Student: The starting design is a 69-residue minibinder: MTLEEQLKGFAEKLVKRGVTDLLPENTKKMYKIQKEFVKENGLDQKEFNHEVEDNHFPLLSYVEEAAKR

Its target is a pyridoxamine 5'-phosphate oxidase N-terminal domain-containing protein from Actinomycetes: MATWQRFEDEAGGLATEVRRIFLASRGHVLATLRRDGSPRVSGVEVAFQGADLTFGSMLGARKAQDLARDGRFALHSTPAEGGDAKISGVAVELLAEGDSHLFRFDLAEVVHTALGEDGKHLLIRLWRPGLAVEEFRRY

This is the structural model for those sequences.
Amino acid sequence: MATWQRFEDEAGGLATEVRRIFLASRGHVLATLRRDGSPRVSGVEVAFQGADLTFGSMLGARKAQDLARDGRFALHSTPAEGGDAKISGVAVELLAEGDSHLFRFDLAEVVHTALGEDGKHLLIRLWRPGLAVEEFRRY
Amino acid sequence: MTLEEQLKGFAEKLVKRGVTDLLPENTKKMYKIQKEFVKENGLDQKEFNHEVEDNHFPLLSYVEEAAKR
């Protein structure tokens, strides 16, 4: 697992592009696990706060209860110019003031999908902590 | 009040109070305003909290619309 900062440090241009994609839209889709292990999807807005990618939740929110029980998540950006991004890992609650939850995303995997340079194929970039960015092309 | 009227009214209150997005930095302030909105309109707090969570994208759209005014 890695912080957002480690992703930036290791993945350079990929991290810059994924940040831009998440900033290009306000809402994104978060997947969490219900008590029985079945998936839940929720809308969230994310923010970059220091070294971390974060989201906030009101007390008692179902997604917050899910993450308190099992921190595994998947996050899909709203598609934007330059493609979309998917992140998975474990969400960890930070100490927040007041009547709300604040979660940090700890990253296990980041996938960026975009059109290739010719506009006629897919360019897929994959990062995992400690590994070089992998690049795949689908014609 | 229909759910649509409730969410639009909540969005208007958020914007009037300076909350024009649903970013994490606004979560605490949003929930304070949400509790006020529930009380002012005689709503059920638990039910409305669930509706707000379940309707994130419509609410975001209403906030963006209200913020343009």
């Amino acid at each position: 697992m890695a912080t957002w900062q480690r992703f930036e440090d290791e993945a350079g241009g990929l991290a810059t592009e994924v940040r831009r994609i998440f900033l290009a839209s306000r809402g994104h889709v978060l997947a969490t696990l219900r008590r029985d292990g079945s998936p839940r999807v929720s809308g969230v807005e994310v923010a970059f706060q220091g070294a971390d990618l974060t989201f906030g939740s009101m007390l008692g929110a179902r997604k917050a209860q899910d993450l308190a029980r099992d921190g595994r998540f998947a996050l899909h950006s709203t598609p934007a110019e330059g493609g979309d991004a998917k992140i998975s890992g474990v969400a960890v609650e930070l100490l927040a003031e007041g009547d709300s939850h604040l979660f940090r995303f700890d990253l296990a995997e980041v996938v960026h999908t975009a059109l290739g340079e010719d506009g006629k194929h897919l360019l897929i970039r994959l990062w995992r902590p400690g590994l070089a960015v992998e690049e795949f092309r689908r014609y | 009040m229909t759910l649509e009227e409730q969410l639009k009214g909540f969005a208007e209150k958020l914007v009037k109070r300076g909350v024009t997005d649903l970013l994490p930095e606004n979560t605490k302030k949003m929930y304070k305003i949400q509790k006020e909105f529930v009380k002012e309109n005689g709503l059920d707090q638990k039910e409305f909290n669930h509706e707000v969570e379940d309707n994130h994208f419509p609410l975001l759209s209403y906030v963006e619309e209200a913020a343009k005014r």

How do they fit together?

Tutor: The binder's loop hydrogen-bonds through its backbone to target Arg26 and Glu45. Its second helix lies against target Met58 and Asp99, its third offers acidic side chains to target Arg62 and Lys63, and its fourth covers the area around target Gly43. These structures and all outcomes come from computation, not from an assay.

Student: Binder His56 rests on target Gly43 and Val44, hydrogen-bonding to Gly43's backbone. Should histidine 56 to serine be considered a gain-of-binding change?

Tutor: No, it is predicted to lose binding. Serine keeps the hydrogen bond but no longer reaches target Val44, suggesting that this spot needs a larger side chain.

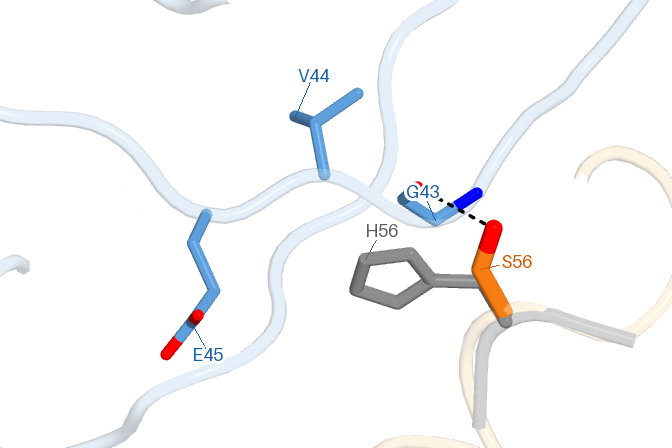
Histidine 56 to serine near target Gly43, Val44 and Glu45, with the old side chain gray, the new one orange and target residues blue. Only one of the repeated predictions is pictured each time, with dashes for its possible hydrogen bonds; a bond that most other predictions lack is treated as absent in the text.

Student: Binder Lys28 only grazes target Glu97 through Ser100, while Asn49 touches target Met58. Should I prioritize lysine 28 to leucine with asparagine 49 to glutamine?

Tutor: No, predicted binding falls. Leucine meets target Gly98 and Asp99, and glutamine keeps Met58, but binder Lys35 loses its salt bridge to target Asp99, which may outweigh the added packing.

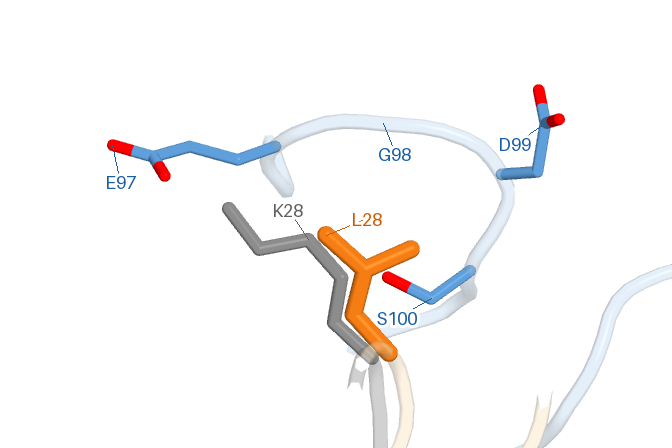
Lysine 28 to leucine beside target Glu97 through Ser100.

Student: Binder Leu23 contacts target Glu45, Glu25 brushes target Gln49, and Glu53 bonds to the backbone of target Arg62 and Lys63 while pairing with Lys63's charge. Gain, loss or no change from leucine 23 to isoleucine, glutamate 25 to proline and glutamate 53 to alanine?

Tutor: A large predicted loss, and the binder cannot be placed reliably. Alanine cannot make glutamate's polar contacts, though the loop changes could also be responsible.

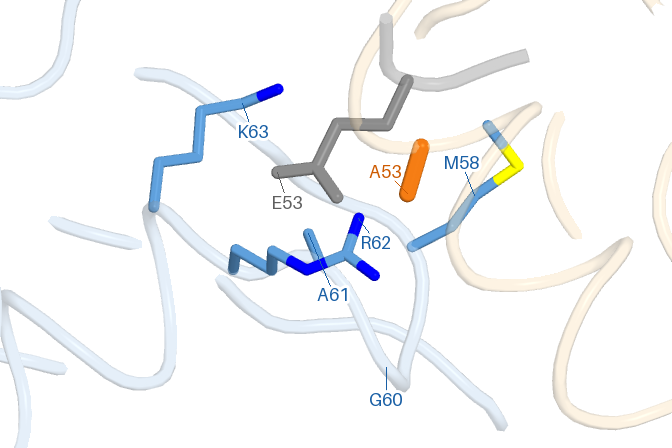
Glutamate 53 to alanine near target Ala61, Arg62 and Lys63.

Student: Take leucine 23 to asparagine, tyrosine 31 to arginine and aspartate 54 to asparagine. The leucine touches target Glu45, the tyrosine Met58 and Asp99, and the aspartate pairs with Arg62. Where does this candidate land relative to the working design?

Tutor: On par in the prediction, so the starting design stays. Arginine gains a salt bridge to target Asp99 and hydrogen bonds to Ser57, Met58 and His101. Losing the bridge to target Arg62 may offset that.

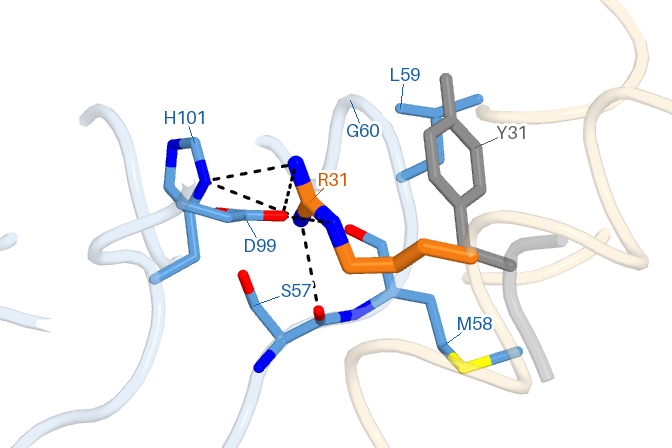
Tyrosine 31 to arginine among target Ser57, Met58, Asp99 and His101.

Student: Binder Pro24 nestles against target Val46, Ala47 and Phe55, and Asp54 pairs with target Arg62. What's the binding verdict on proline 24 to tyrosine with aspartate 54 to glutamine?

Tutor: Unfavorable, with much weaker binding expected. Tyrosine lies elsewhere, on target Gly56, Ala96, Ser100 and Leu102, and glutamine makes no lasting contact. Vacating proline's niche and breaking the salt bridge could both hurt.

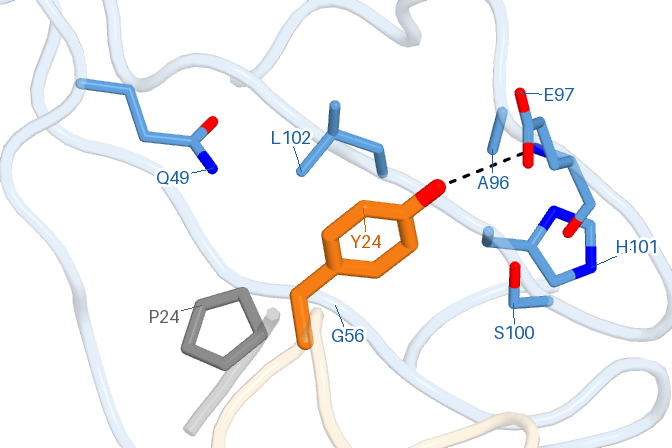
Proline 24 to tyrosine near target Gly56, Ala96, Ser100 and Leu102.

Student: Binder Leu23 leans on target Glu45 and makes a backbone hydrogen bond to it. Does leucine 23 to glycine count as a gain of binding?

Tutor: Yes, it is predicted to gain, and it becomes the working design. The backbone bond survives, and binder His56 now touches target Glu45. Glycine's flexibility may let the loop settle more comfortably.

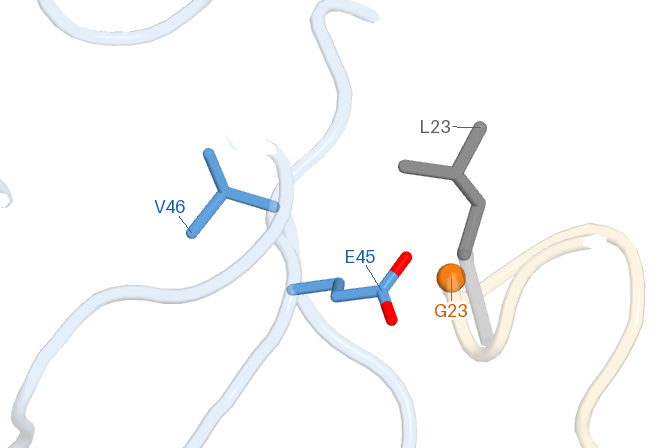
Leucine 23 to glycine beside target Glu45 and Val46.

Student: Binder Asp21 now pairs with target Arg26 but sits near the like-charged Glu45, while binder His56 covers target Gly43 through Glu45. Should I prioritize aspartate 21 to serine with histidine 56 to phenylalanine?

Tutor: Yes, computed binding rises, and both changes carry forward. Phenylalanine also reaches target Gly27, while serine hardly engages the target. A flat, nonpolar ring plausibly suits the backbone that glycines leave exposed, but removing aspartate's repulsion could also help.

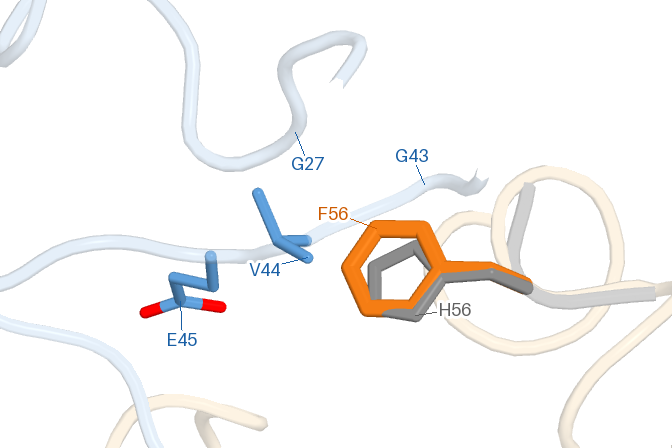
Histidine 56 to phenylalanine against target Gly27, Gly43, Val44 and Glu45.

Student: Binder Gln34 skims target Met58, binder Val38 has no stable contact, and His50 hydrogen-bonds to target Arg62. Gain, loss or no change from glutamine 34 to methionine, valine 38 to threonine and histidine 50 to tyrosine?

Tutor: A predicted gain, and all three join the working design. Tyrosine lies against target Arg62, while binder Met34, Thr27 and Met30 close around target Met58. Burying that greasy side chain may help, though no single change can take the credit.

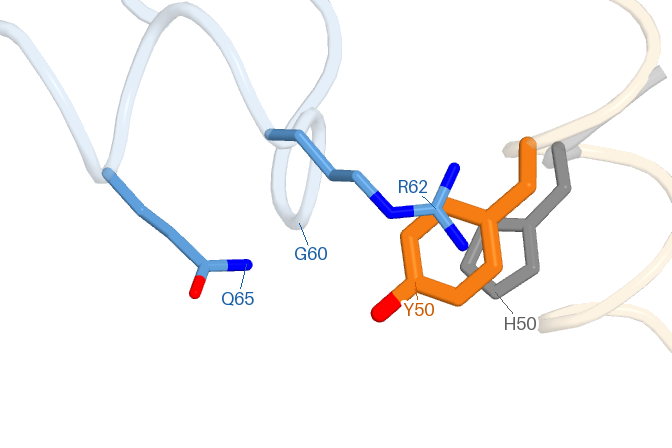
Histidine 50 to tyrosine near target Gly60, Arg62 and Gln65.

Student: Binder Leu22 makes a backbone bond to target Glu45, and Tyr31 covers target Met58, Leu59 and Asp99. Where does leucine 22 to alanine with tyrosine 31 to leucine land?

Tutor: Far below the working design in predicted binding. Alanine keeps the backbone bond, and the new leucine misses target Leu59. Such modest contact differences don't explain so large a drop.

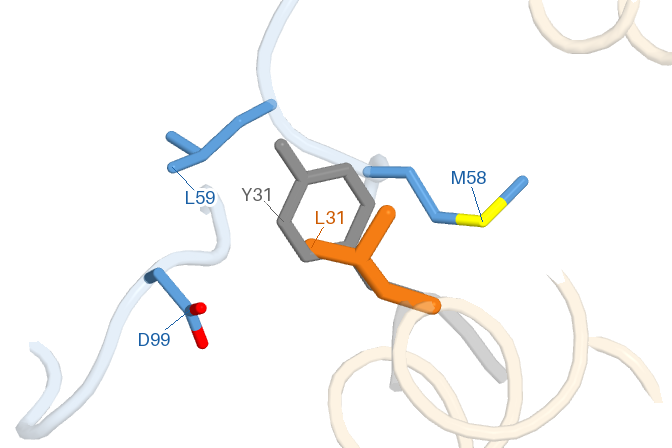
Tyrosine 31 to leucine beside target Met58, Leu59 and Asp99.

Student: What's the verdict on asparagine 49 to leucine, glutamate 53 to arginine and phenylalanine 56 to methionine? The asparagine bonds to target Leu59's backbone, the glutamate holds Arg62 and Lys63, and the ring covers Gly27 and Gly43.

Tutor: Unfavorable: much weaker modelled binding, with no trustworthy bound arrangement. Putting arginine beside two positive target residues is a likely cause, although the other changes may contribute.

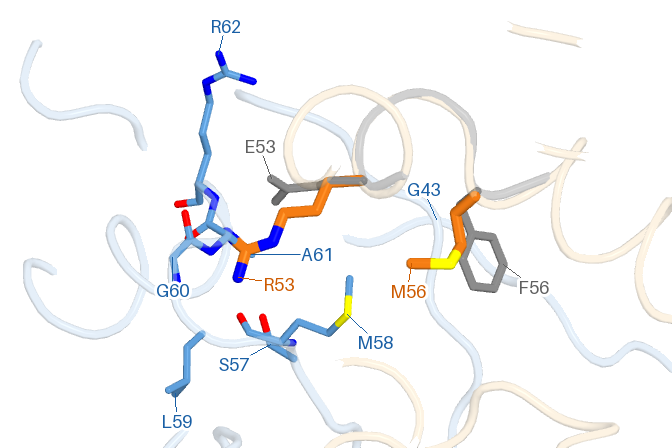
Glutamate 53 to arginine and phenylalanine 56 to methionine, overlaid on the working design's pose near target Gly43, Met58 and Arg62.

Student: Binder Lys28 touches target Asp99, Phe56 spans target Gly27 and Gly43 through Glu45, and binder Glu64 pairs with target Arg26. Is lysine 28 to isoleucine, phenylalanine 56 to leucine and glutamate 64 to aspartate a gain-of-binding combination?

Tutor: No, it is predicted to be neutral, so the working design stands. Isoleucine meets target Glu97 and Gly98, leucine keeps Gly43 and Val44, and aspartate preserves the salt bridge. The retained contacts apparently suffice.

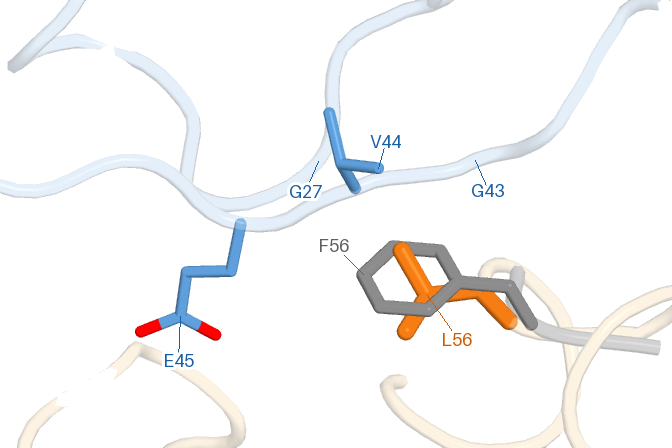
Phenylalanine 56 to leucine near target Gly27, Gly43 and Val44.

Student: Should I prioritize leucine 22 to methionine, tyrosine 31 to glutamine and valine 52 to leucine? The old leucine bonds to target Glu45, and both tyrosine and valine touch target Met58.

Tutor: There's no particular reason to, as expected binding is about the same. Methionine keeps the backbone bond, and the new leucine scarcely reaches target Met58. Glutamine contacts target Met58 and hydrogen-bonds to Leu59's backbone, perhaps compensating.

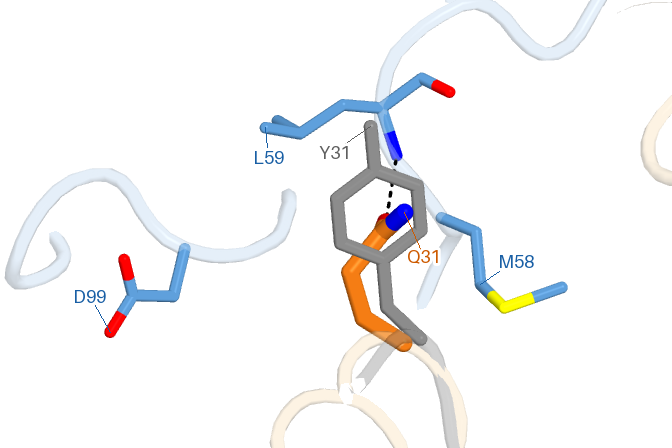
Tyrosine 31 to glutamine beside target Met58, Leu59 and Asp99.

Student: Binder Tyr50 rests on target Arg62, Glu53 pairs with target Lys63, and Leu60 lies along target Arg26. Gain, loss or no change from tyrosine 50 to tryptophan, glutamate 53 to arginine and leucine 60 to arginine?

Tutor: A large computed loss, leaving the binder's placement uncertain. Both new arginines would face positive target residues, so repulsion is a reasonable guess.

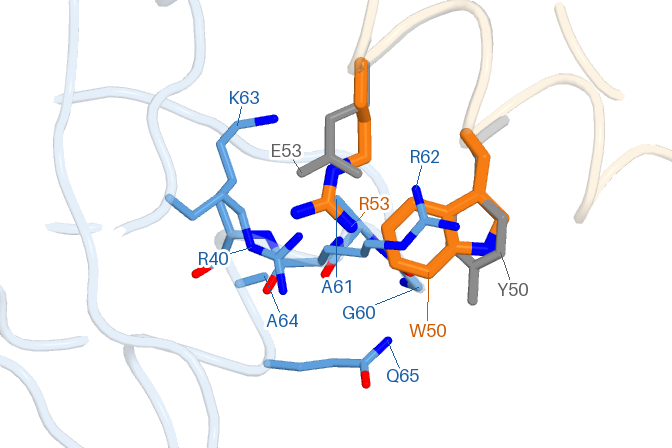
Glutamate 53 to arginine and tyrosine 50 to tryptophan, overlaid on the working design's pose near target Arg62, Lys63 and Gln65.

Student: Binder Pro24 fits against target Ala47, Thr54 and Phe55, and Leu60 against target Arg26. Where does proline 24 to alanine with leucine 60 to glutamate land?

Tutor: Far below the working design, by prediction. Alanine makes only glancing contact, and glutamate bonds to target Gly27's backbone but approaches the negative Glu45. Lost packing and charge repulsion may both count.

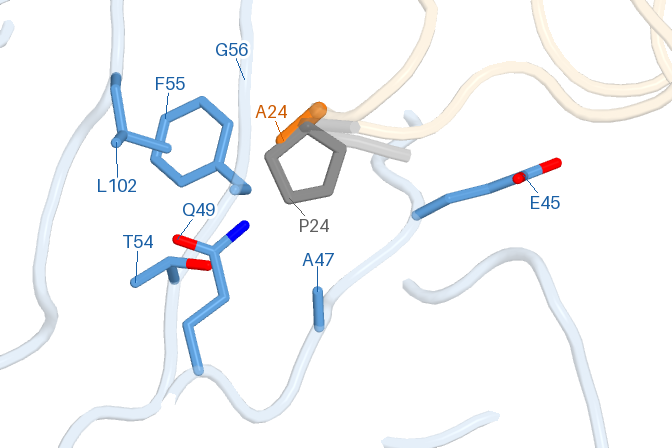
Proline 24 to alanine near target Ala47, Thr54 and Phe55.

Student: What's the verdict on leucine 22 to valine, glutamate 25 to serine and leucine 60 to methionine? The first bonds to target Glu45, the second sits near that same acid, and the third touches target Arg26.

Tutor: Unfavorable, with weaker binding predicted. Valine and methionine keep the old contacts, and serine removes the like-charge pairing. Binder Glu64 loses its bridge to target Arg26, but that also happens in a neutral candidate, so the cause is unclear.

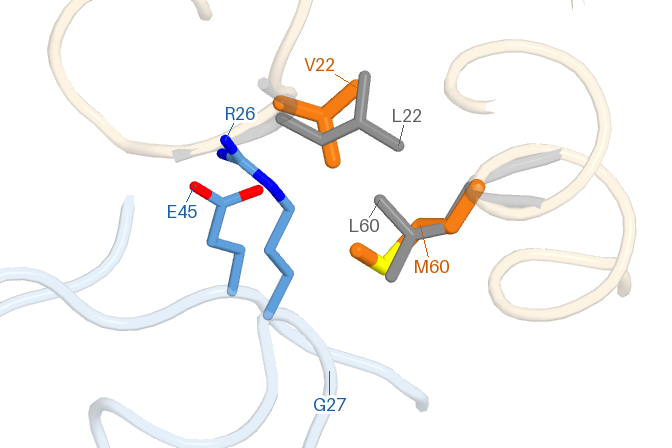
Leucine 60 to methionine and leucine 22 to valine near target Arg26, Gly27 and Glu45.

Student: Binder Glu53 touches target Ala61 and Arg62, bonds to the backbone of Arg62 and Lys63, and forms a salt bridge with Lys63. Should glutamate 53 to aspartate be considered a gain of binding?

Tutor: No, it loses binding in the prediction. Aspartate keeps the salt bridge but gives up the bond to target Lys63's backbone and the packing against Arg62. Reach seems to matter as well as charge.

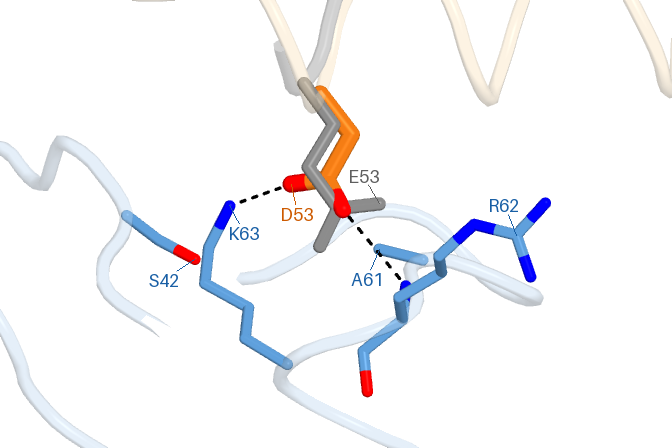
Glutamate 53 to aspartate beside target Ala61, Arg62 and Lys63.

Student: Binder Gly23 only brushes target Glu45, and Glu53 holds that same network. Should I prioritize glycine 23 to serine with glutamate 53 to phenylalanine?

Tutor: No, predicted binding falls sharply. Serine touches target Glu45, and phenylalanine lies on target Met58, Gly60 and Ala61. That packing probably cannot replace glutamate's hydrogen bonds and salt bridge, though serine's share is unknown.

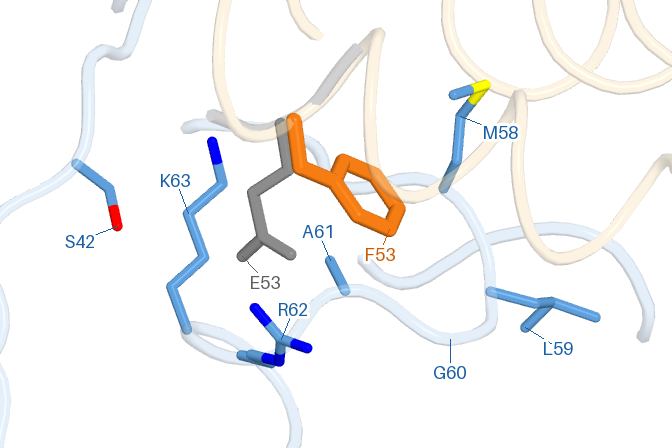
Glutamate 53 to phenylalanine near target Met58, Gly60, Ala61 and Lys63.

Student: Which design comes out best overall?

Tutor: The one carrying Ser21, Gly23, Met34, Thr38, Tyr50 and Phe56. Its interface is confidently modelled, and its predicted binding is far better than the starting design's. Its sequence is: MTLEEQLKGFAEKLVKRGVTSLGPENTKKMYKIMKEFTKENGLDQKEFNYEVEDNFFPLLSYVEEAAKR

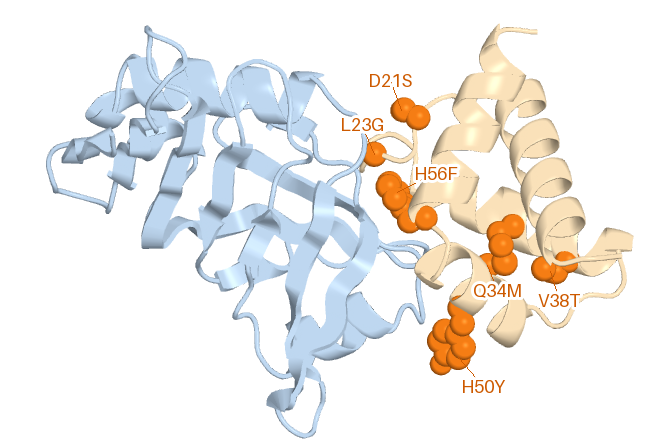
The whole final complex, with the target pale blue, the binder pale orange and side chains that differ from the start as orange spheres.

Student: So what does this target want from a binder?

Tutor: Most clearly, the predictions favor glutamate at binder position 53, long enough to reach the backbone of target Arg62 and Lys63 while pairing with the lysine. Every candidate replacing it fares worse. They also favor a sizeable nonpolar side chain at 56, such as phenylalanine or leucine, over target Gly43 and Val44, and a binder loop with glycine at 23 and probably proline at 24.

With less certainty, because the changes come in groups, they favor surrounding target Met58 with binder Met30, Tyr31 and Met34, and meeting target Arg62 with binder Tyr50 and Asp54. Position 31 appears to accept arginine or glutamine too, both of which still reach target Leu59.

In the binder, the predictions argue against shrinking 56 to serine, shortening or reversing the acid at 53, and, tentatively, placing either charge at 60, close to both target Arg26 and Glu45.